# A nanobody against a GYD domain-containing protein

The starting design is a nanobody that lays its three binding loops, CDR1 to CDR3, across a largely helical face of a GYD domain-containing protein from Trebonia sp. Structures and binding changes alike are computed from models, not measured.

Target: MSTYLYHLVQTPATLAKLIAAPEDRRQTIEPIYKAVGGSVLGFWYGVGGTDVYVLGDLPDDVVATALATRVTSSGAFSSVTTTKLLTVADMLTALGGSAATAAYRAPGEPA

Starting binder: QVQLVESGGGLVQAGGSLRLSCAASGFTRDDEVMAWYRQAPGKEREWVAAILEWMNITRYADSVKGRFTISRDNAKNTVYLQMNSLKPEDTAVYYCNVVDWENPWDDELYWGQGTQVTVSA

The two are predicted to dock like this:
């Protein structure tokens, strides 16, 4: 189970459809997340209404990509961006590992 | 109208096997997410397994990995849950669920009536 942030940009055609028939898109997508064992943690619009941000938990990168590509193929969005997020605990683990691997040579430094 | 009917539940001894079926009707599409959930008495409904039909991707809750297998018969629009090496903690009512992903404006969430699985020690 990992946390992903989707950033979606709605097309003018999608906005026109939503103006004509407004709907709660968070309620629409929550069953999709639940069906794959995930959950929606947050759902926001950017000011101006074209940007959509969905924060949620999904099983892994393959499931997250399958959902993202399915959404992209619908044509409802001009852009779909997926960001996999680290927890604070994950970051602390990574920082501890960096301290343990002191042998890193920066590009251009002598062997 | 979409209808879901679960079957195949029953009483089984620990270490035994059962195969659950979910017959779905009223679908005109074959790009759905189909899932199994379970609910033990006094607990919240929990996700067990899913199949993403358009990618043929299966995923499982950690508690059932290696013991349960989800599959689908596309010709009969039926989803199966093969449950092997059953444990008393698998005792629950098992529900199937279908989410239509094809149209983001017309996503539907349907539940069956459930089938009881009881695993005796």
């Amino acid at each position: 189970m990992s946390t992903y942030l989707y950033h979606l940009v709605q097309t003018p055609a999608t906005l026109a459809k939503l103006i004509a028939a407004p709907e709660d898109r968070r309620q629409t997508i929550e069953p999709i997340y639940k069906a794959v064992g995930g959950s929606v943690l947050g759902f926001w619009y950017g000011v101006g209404g074209t940007d959509v941000y969905v924060l949620g938990d999904l099983p892994d990168d393959v499931v997250a990509t399958a959902l993202a590509t399915r959404v992209t193929s619908s044509g409802a969005f001009s852009s779909v961006t997926t960001t996999k997020l680290l927890t604070v605990a994950d970051m602390l683990t990574a920082l501890g590992g960096s301290a343990a691997t002191a042998a890193y040579r920066a590009p251009g430094e002598p062997a | 109208q979409v209808q879901l009917v679960e079957s195949g539940g029953g009483l089984v001894q620990a270490g035994g096997s059962l195969r659950l079926s979910c017959a779905a009707s009223g679908f005109t599409r074959d790009d759905e997410v189909m899932a199994w959930y379970r609910q033990a008495p006094g607990k919240e409904r929990e996700w067990v397994a899913a199949i993403l039909e358009w990618m043929n991707i299966t995923r499982y809750a950690d508690s059932v990995k290696g013991r349960f297998t989800i599959s689908r018969d596309n010709a009969k629009n039926t989803v199966y849950l093969q449950m092997n090496s059953l444990k008393p903690e698998d005792t629950a009512v098992y529900y199937c669920n279908v989410v239509d992903w094809e149209n983001p404006w017309d996503d539907e969430l349907y539940w069956g009536q459930g089938t009881q699985v009881t695993v005796s020690a």

Numbering runs sequentially along each chain, without an antibody scheme. The binder's framework residues Tyr37 and Trp47 hydrogen-bond to the target's backbone at Ala35. CDR1's Asp31 forms a salt bridge with target Arg70, CDR2 covers target Val36, Val63 and Leu67, and CDR3 spans target Arg25 to Ile32 and reaches Val71.

The parent sequence is the best design so far. Substituted residues always belong to the binder, and the residues they touch to the target.

## CDR3 and the target's helices

The first variant has glutamine in place of Glu102, valine in place of Pro104 and isoleucine in place of Asp107. Glu102 grazes Arg70, Pro104 makes a backbone hydrogen bond to Arg25, and Asp107 rests on Thr28. The modelled interaction gets stronger, and this becomes the parent sequence. Val104 meets Val71 and Ser74, while Ile107 covers Thr28, Ile29 and Ile32. Burying more nonpolar surface probably helps, though no substitution is isolated.

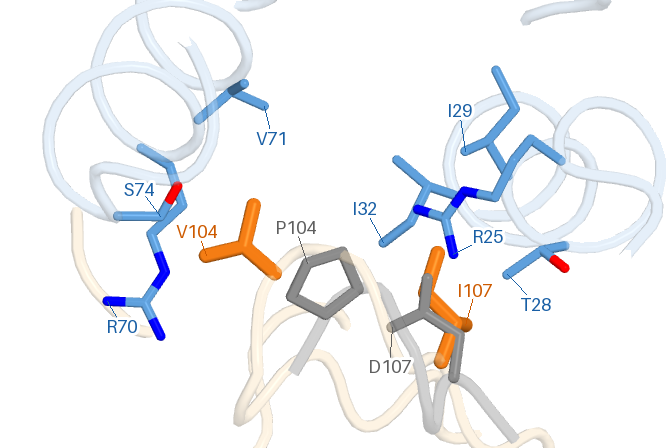
Val104 and Ile107 near target Thr28, Ile32 and Val71, with old side chains gray, new ones orange and target residues blue. Throughout, dashed lines are the polar contacts of just the one model drawn; some don't hold up in repeat predictions, and the text doesn't count them.

Next come valine in place of Leu52, which touches Val36, and glutamine in place of the new Ile107. This variant is far inferior by the score. It has no reliable pose, so one can only suspect that shortening one hydrophobic contact and making another polar costs too much.

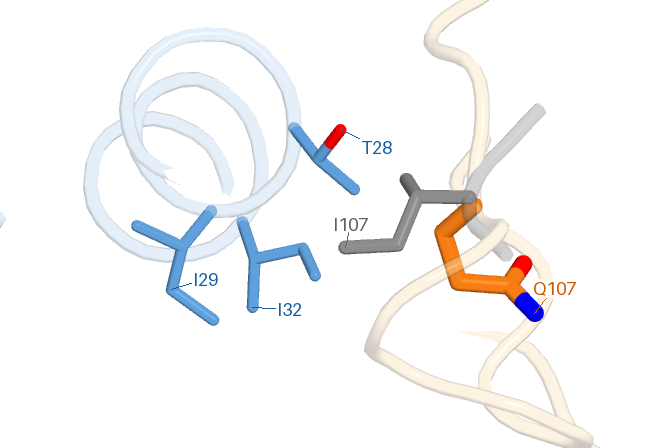
Glutamine in place of Ile107, with target Thr28, Ile29 and Ile32.

## Around the target's Asp60 and Val63

Arg59 lies against Pro59 and Val63 and forms a salt bridge with Asp60. Histidine in place of Arg59 comes with serine in place of Ala35, which touches the target's own Ala35, and leucine in place of Trp101, which contacts Ile32, Leu67, Arg70 and Val71. Predicted binding weakens greatly. His59 lacks the salt bridge, Ser35 hardly reaches its partner and Leu101 covers less, so the losses may add up.

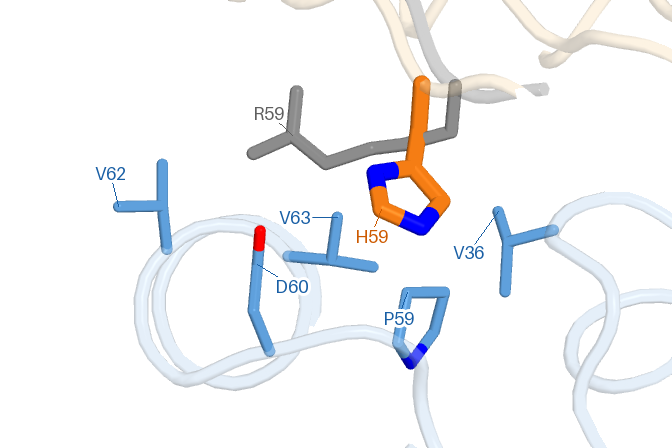
Histidine in place of Arg59, with target Pro59, Asp60 and Val63.

Lysine in place of Arg59 is paired with glutamine in place of Glu32, which has no steady contact. The variant is inferior by the score. Lys59 keeps arginine's partners, salt bridge included, so the contacts leave this unexplained.

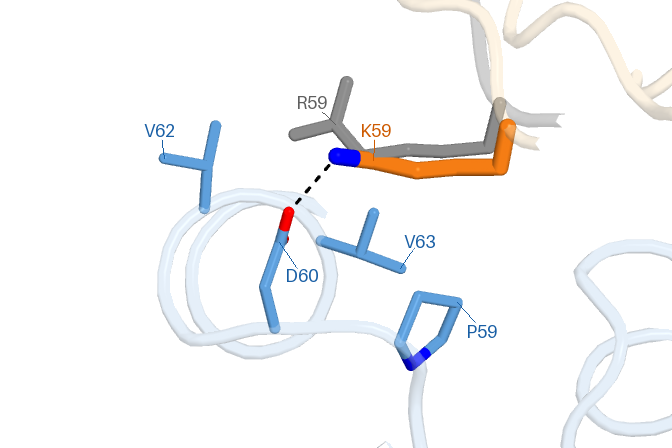
Lysine in place of Arg59, with target Pro59, Asp60 and Val63.

Another variant has methionine in place of Arg59, glutamate in place of Asp106, which lacks a steady partner, and arginine in place of Leu109, which rests on Pro31. The modelled interaction gets weaker. Met59 adds contact with Val36 but cannot pair with Asp60, and Arg109 sits near the likewise positive Lys34. Both are plausible electrostatic costs.

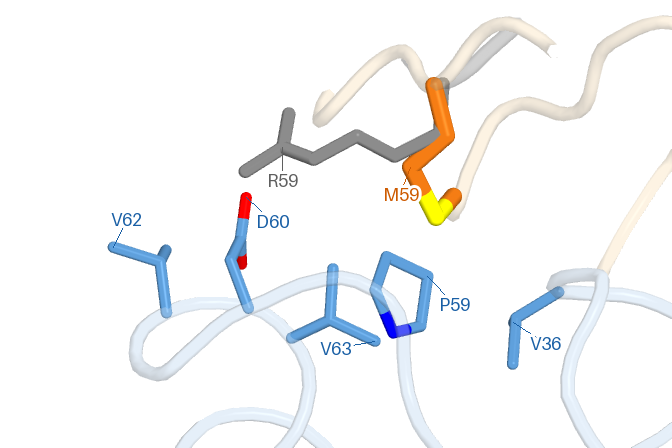
Methionine in place of Arg59, with target Val36, Asp60 and Val63.

Serine in place of Arg59 accompanies alanine in place of Val33, which contacts Ala35 and Val36. The pair is predicted to weaken binding sharply. Both small side chains only brush the target, and binder Trp47 loses its hydrogen bond. New contacts nearby apparently fail to compensate.

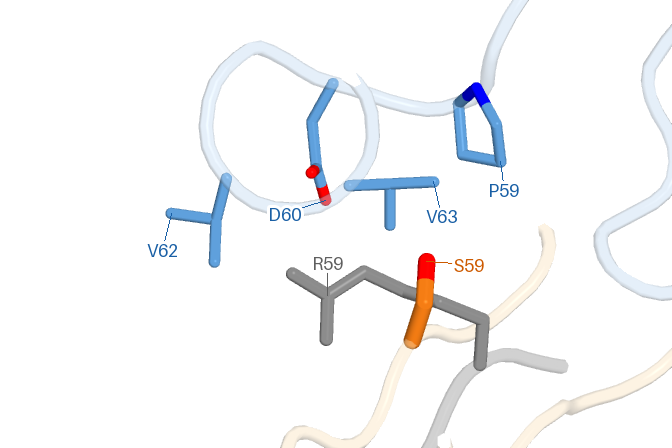
Serine in place of Arg59, with target Pro59, Asp60 and Val63.

With phenylalanine in place of Leu52, beside Val36, and glutamate in place of Leu109, on Pro31, the score is essentially unchanged, and the parent sequence stays. Phe52 also reaches Val63, and Glu109 keeps Pro31. An extra contact need not bring a net gain.

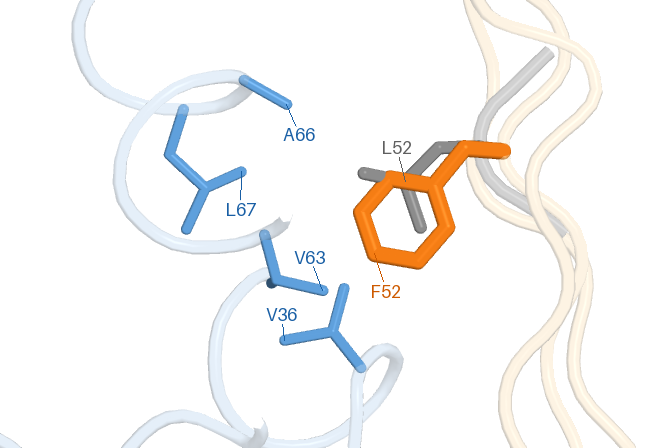
Phenylalanine in place of Leu52, with target Val36 and Val63.

Threonine in place of Arg59, the partner of Asp60, comes with proline in place of Asn103, which has no steady contact. Predicted binding weakens. Thr59 retains Pro59 and Val63 without the salt bridge, and binder Tyr37 loses a hydrogen bond. The missing charge or a stiffer loop could be responsible.

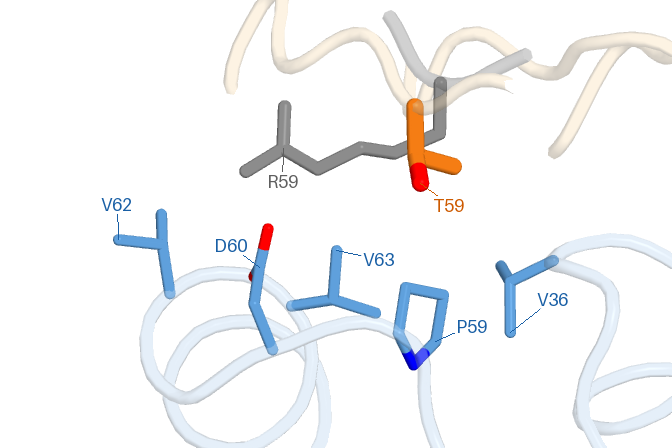
Threonine in place of Arg59, with target Pro59, Asp60 and Val63.

## CDR3 from the target's Lys17 to Phe77

Val99 touches Pro31 and Ile32, and Val104 touches Val71 and Ser74. Asparagine in place of Val99 and glutamine in place of Val104 give a variant inferior by the score. Asn99 keeps its neighbours, while Gln104 hydrogen-bonds to Ser74's backbone but leaves Val71. Amides probably suit these nonpolar surfaces poorly, since burying them means shedding water.

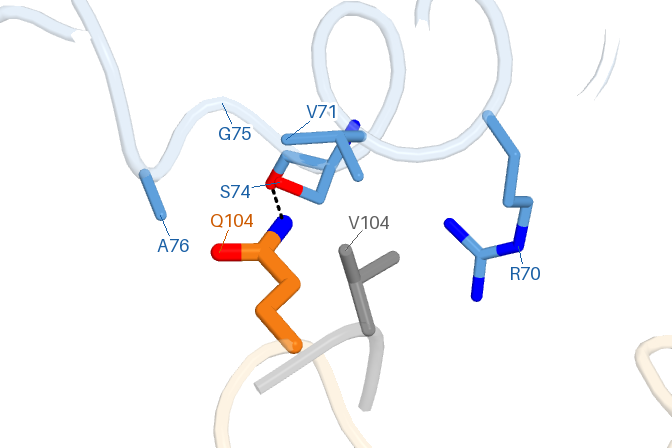
Glutamine in place of Val104, with target Val71 and Ser74.

The next substitutions are methionine in place of Trp101, which spans Ile32, Leu67, Arg70 and Val71, and isoleucine in place of Trp105, which touches Thr14, Lys17, Arg25 and Ala76. Together they are predicted to strengthen binding, and both carry forward. Met101 covers only Leu67 and Arg70, but Ile105 adds Phe77 and a backbone hydrogen bond to Arg25, and binder Gln102's backbone bonds to Arg70. Less bulk may let the loop settle better.

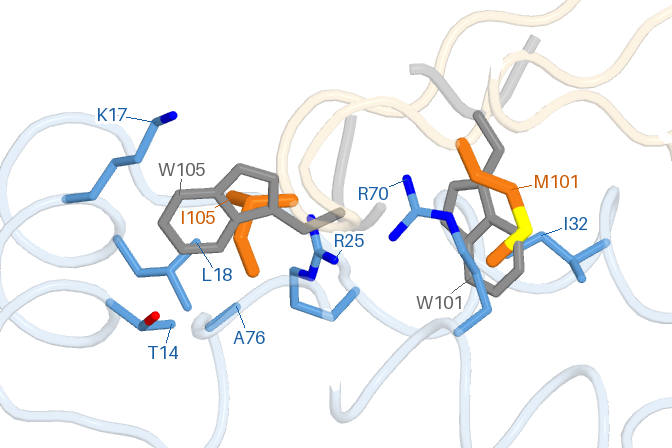
Met101 and Ile105 replacing tryptophans, with target Lys17, Arg25, Ile32 and Arg70.

Isoleucine in place of Met55, which grazes Ala66, joins phenylalanine in place of Leu109, on Pro31. The modelled interaction holds about level, and neither is kept. Ile55 now rests on Ala66 and Phe109 stays on Pro31, suggesting that these positions are tolerant.

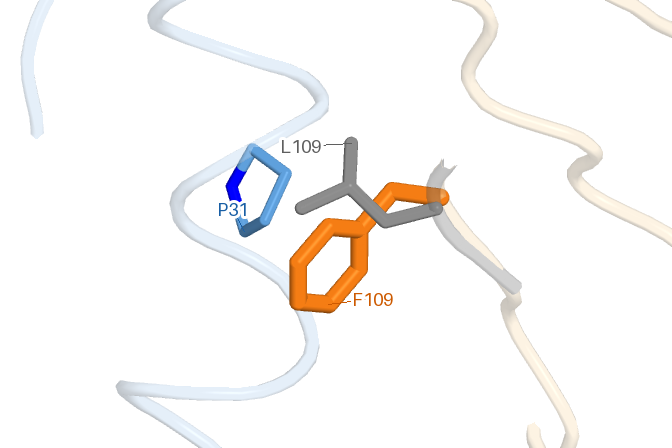
Phenylalanine in place of Leu109, with target Pro31.

Now consider tyrosine in place of Leu52, on Val36, phenylalanine in place of the new Ile105, and valine in place of Ile107, on Thr28, Ile29 and Ile32. The modelled interaction gets much weaker. Tyr52 adds Val63, but Phe105 loses Lys17, Phe77 and the backbone bond, and Val107 loses Ile29. A salt bridge from binder Asp106 to Lys17 also disappears, pointing to a poorer CDR3 fit.

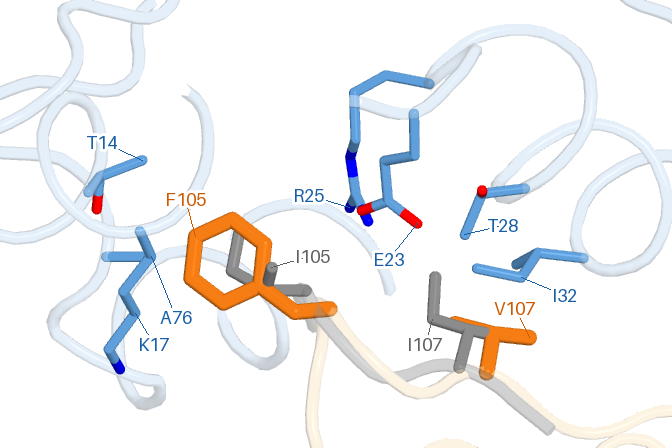
Phe105 and Val107 replacing isoleucines, with target Lys17, Arg25, Thr28 and Ile32.

Tryptophan in place of Ile105 restores the starting residue, alongside leucine in place of Asn103, which now skims Lys17, Ser74 and Ala76. By the score, this is inferior. Trp105 gains Leu18 but loses Ala76 and Phe77, Leu103 only grazes Ser74, and the Lys17 salt bridge breaks again. The large ring may displace the loop.

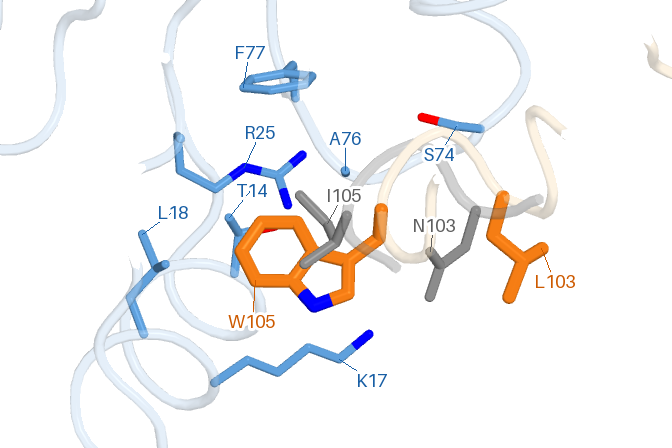
Trp105 and Leu103, with target Lys17, Leu18, Ser74 and Phe77.

## CDR2 and CDR3 together

Ile57 brushes Val62, Val63 and Ala66, Asp106 pairs with Lys17, and Ile107 covers Thr28, Ile29 and Ile32. Phenylalanine in place of Ile57, glutamine in place of Asp106 and methionine in place of Ile107 are predicted to weaken binding greatly. Phe57 settles on Val63, but neutral Gln106 forfeits the salt bridge and Met107 keeps only Ile32, probably loosening CDR3.

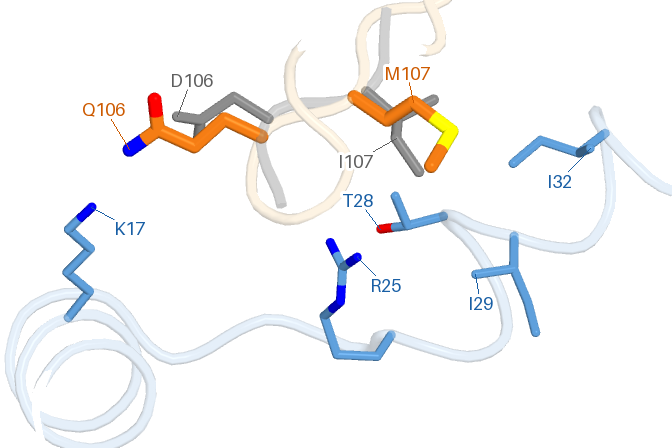
Gln106 and Met107, with target Lys17, Thr28, Ile29 and Ile32.

Another variant has asparagine in place of Leu52, on Val36, glycine in place of Arg59, by Asp60, and valine in place of Ile105, between Lys17 and Phe77. It is far inferior by the score. No dependable pose emerges, so blaming the lost charge and hydrophobic surface remains a guess.

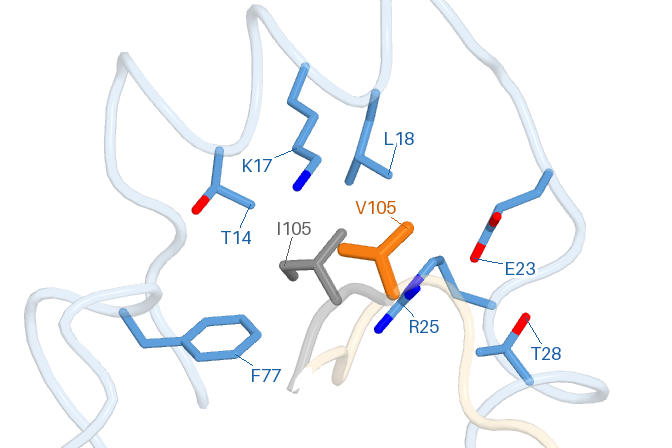
Valine in place of Ile105, laid onto the parent sequence's pose, with target Lys17, Arg25 and Phe77.

With isoleucine in place of Leu52, on Val36, and asparagine in place of Leu109, on Pro31, the modelled interaction gets stronger, and both are kept. Ile52 bridges Val36 and Val63, and Asn109 stays on Pro31. Binder Trp54 gains a hydrogen bond to Ala66's backbone, and binder Ile57 meets Val62. A snugger CDR2 is the likely reason, though Asn109 may contribute.

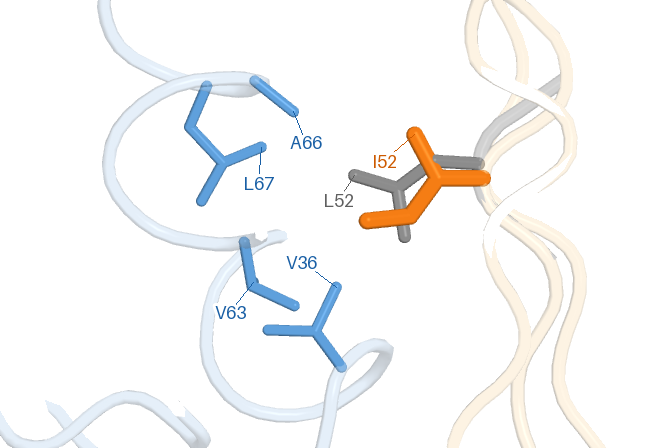
Isoleucine in place of Leu52, with target Val36, Val63 and Ala66.

## The whole interface

This last variant is the best overall, far superior to the start by the score and with a confidently predicted interface. It carries Ile52, Met101, Gln102, Val104, Ile105, Ile107 and Asn109.

Final binder: QVQLVESGGGLVQAGGSLRLSCAASGFTRDDEVMAWYRQAPGKEREWVAAIIEWMNITRYADSVKGRFTISRDNAKNTVYLQMNSLKPEDTAVYYCNVVDMQNVIDIENYWGQGTQVTVSA

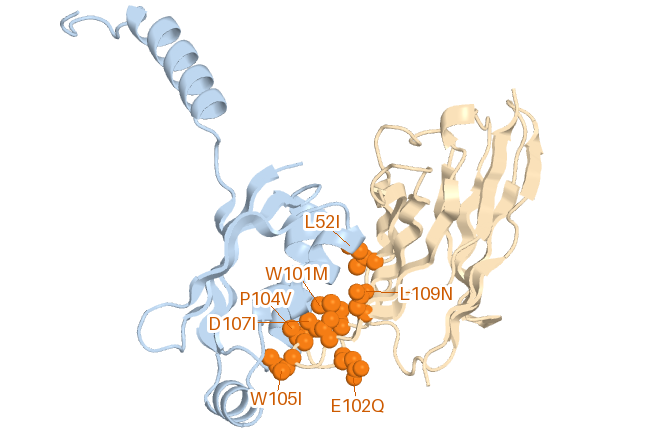
The final complex, with the target pale blue, the binder pale orange and substituted side chains as orange spheres.

The predictions favor medium-sized hydrophobic side chains on the binder: Ile52 against target Val36 and Val63, Met101 against Ile32 and Arg70, Val104 against Val71, Ile105 against Phe77, and Ile107 against Thr28 and Ile32. They also favor keeping Arg59 opposite target Asp60 and Asp106 opposite Lys17. Binder Asp31, Tyr37, Trp47 and Trp54 hold contacts from start to finish but are never varied, while position 109 appears tolerant.

The models argue against replacing binder Arg59, even with lysine, and against aromatic rings at 105, amides at 99, 104 or 107, shorter side chains at 52 or 107, and positive charge near target Lys34. Because substitutions always come in groups, each preference is an inference.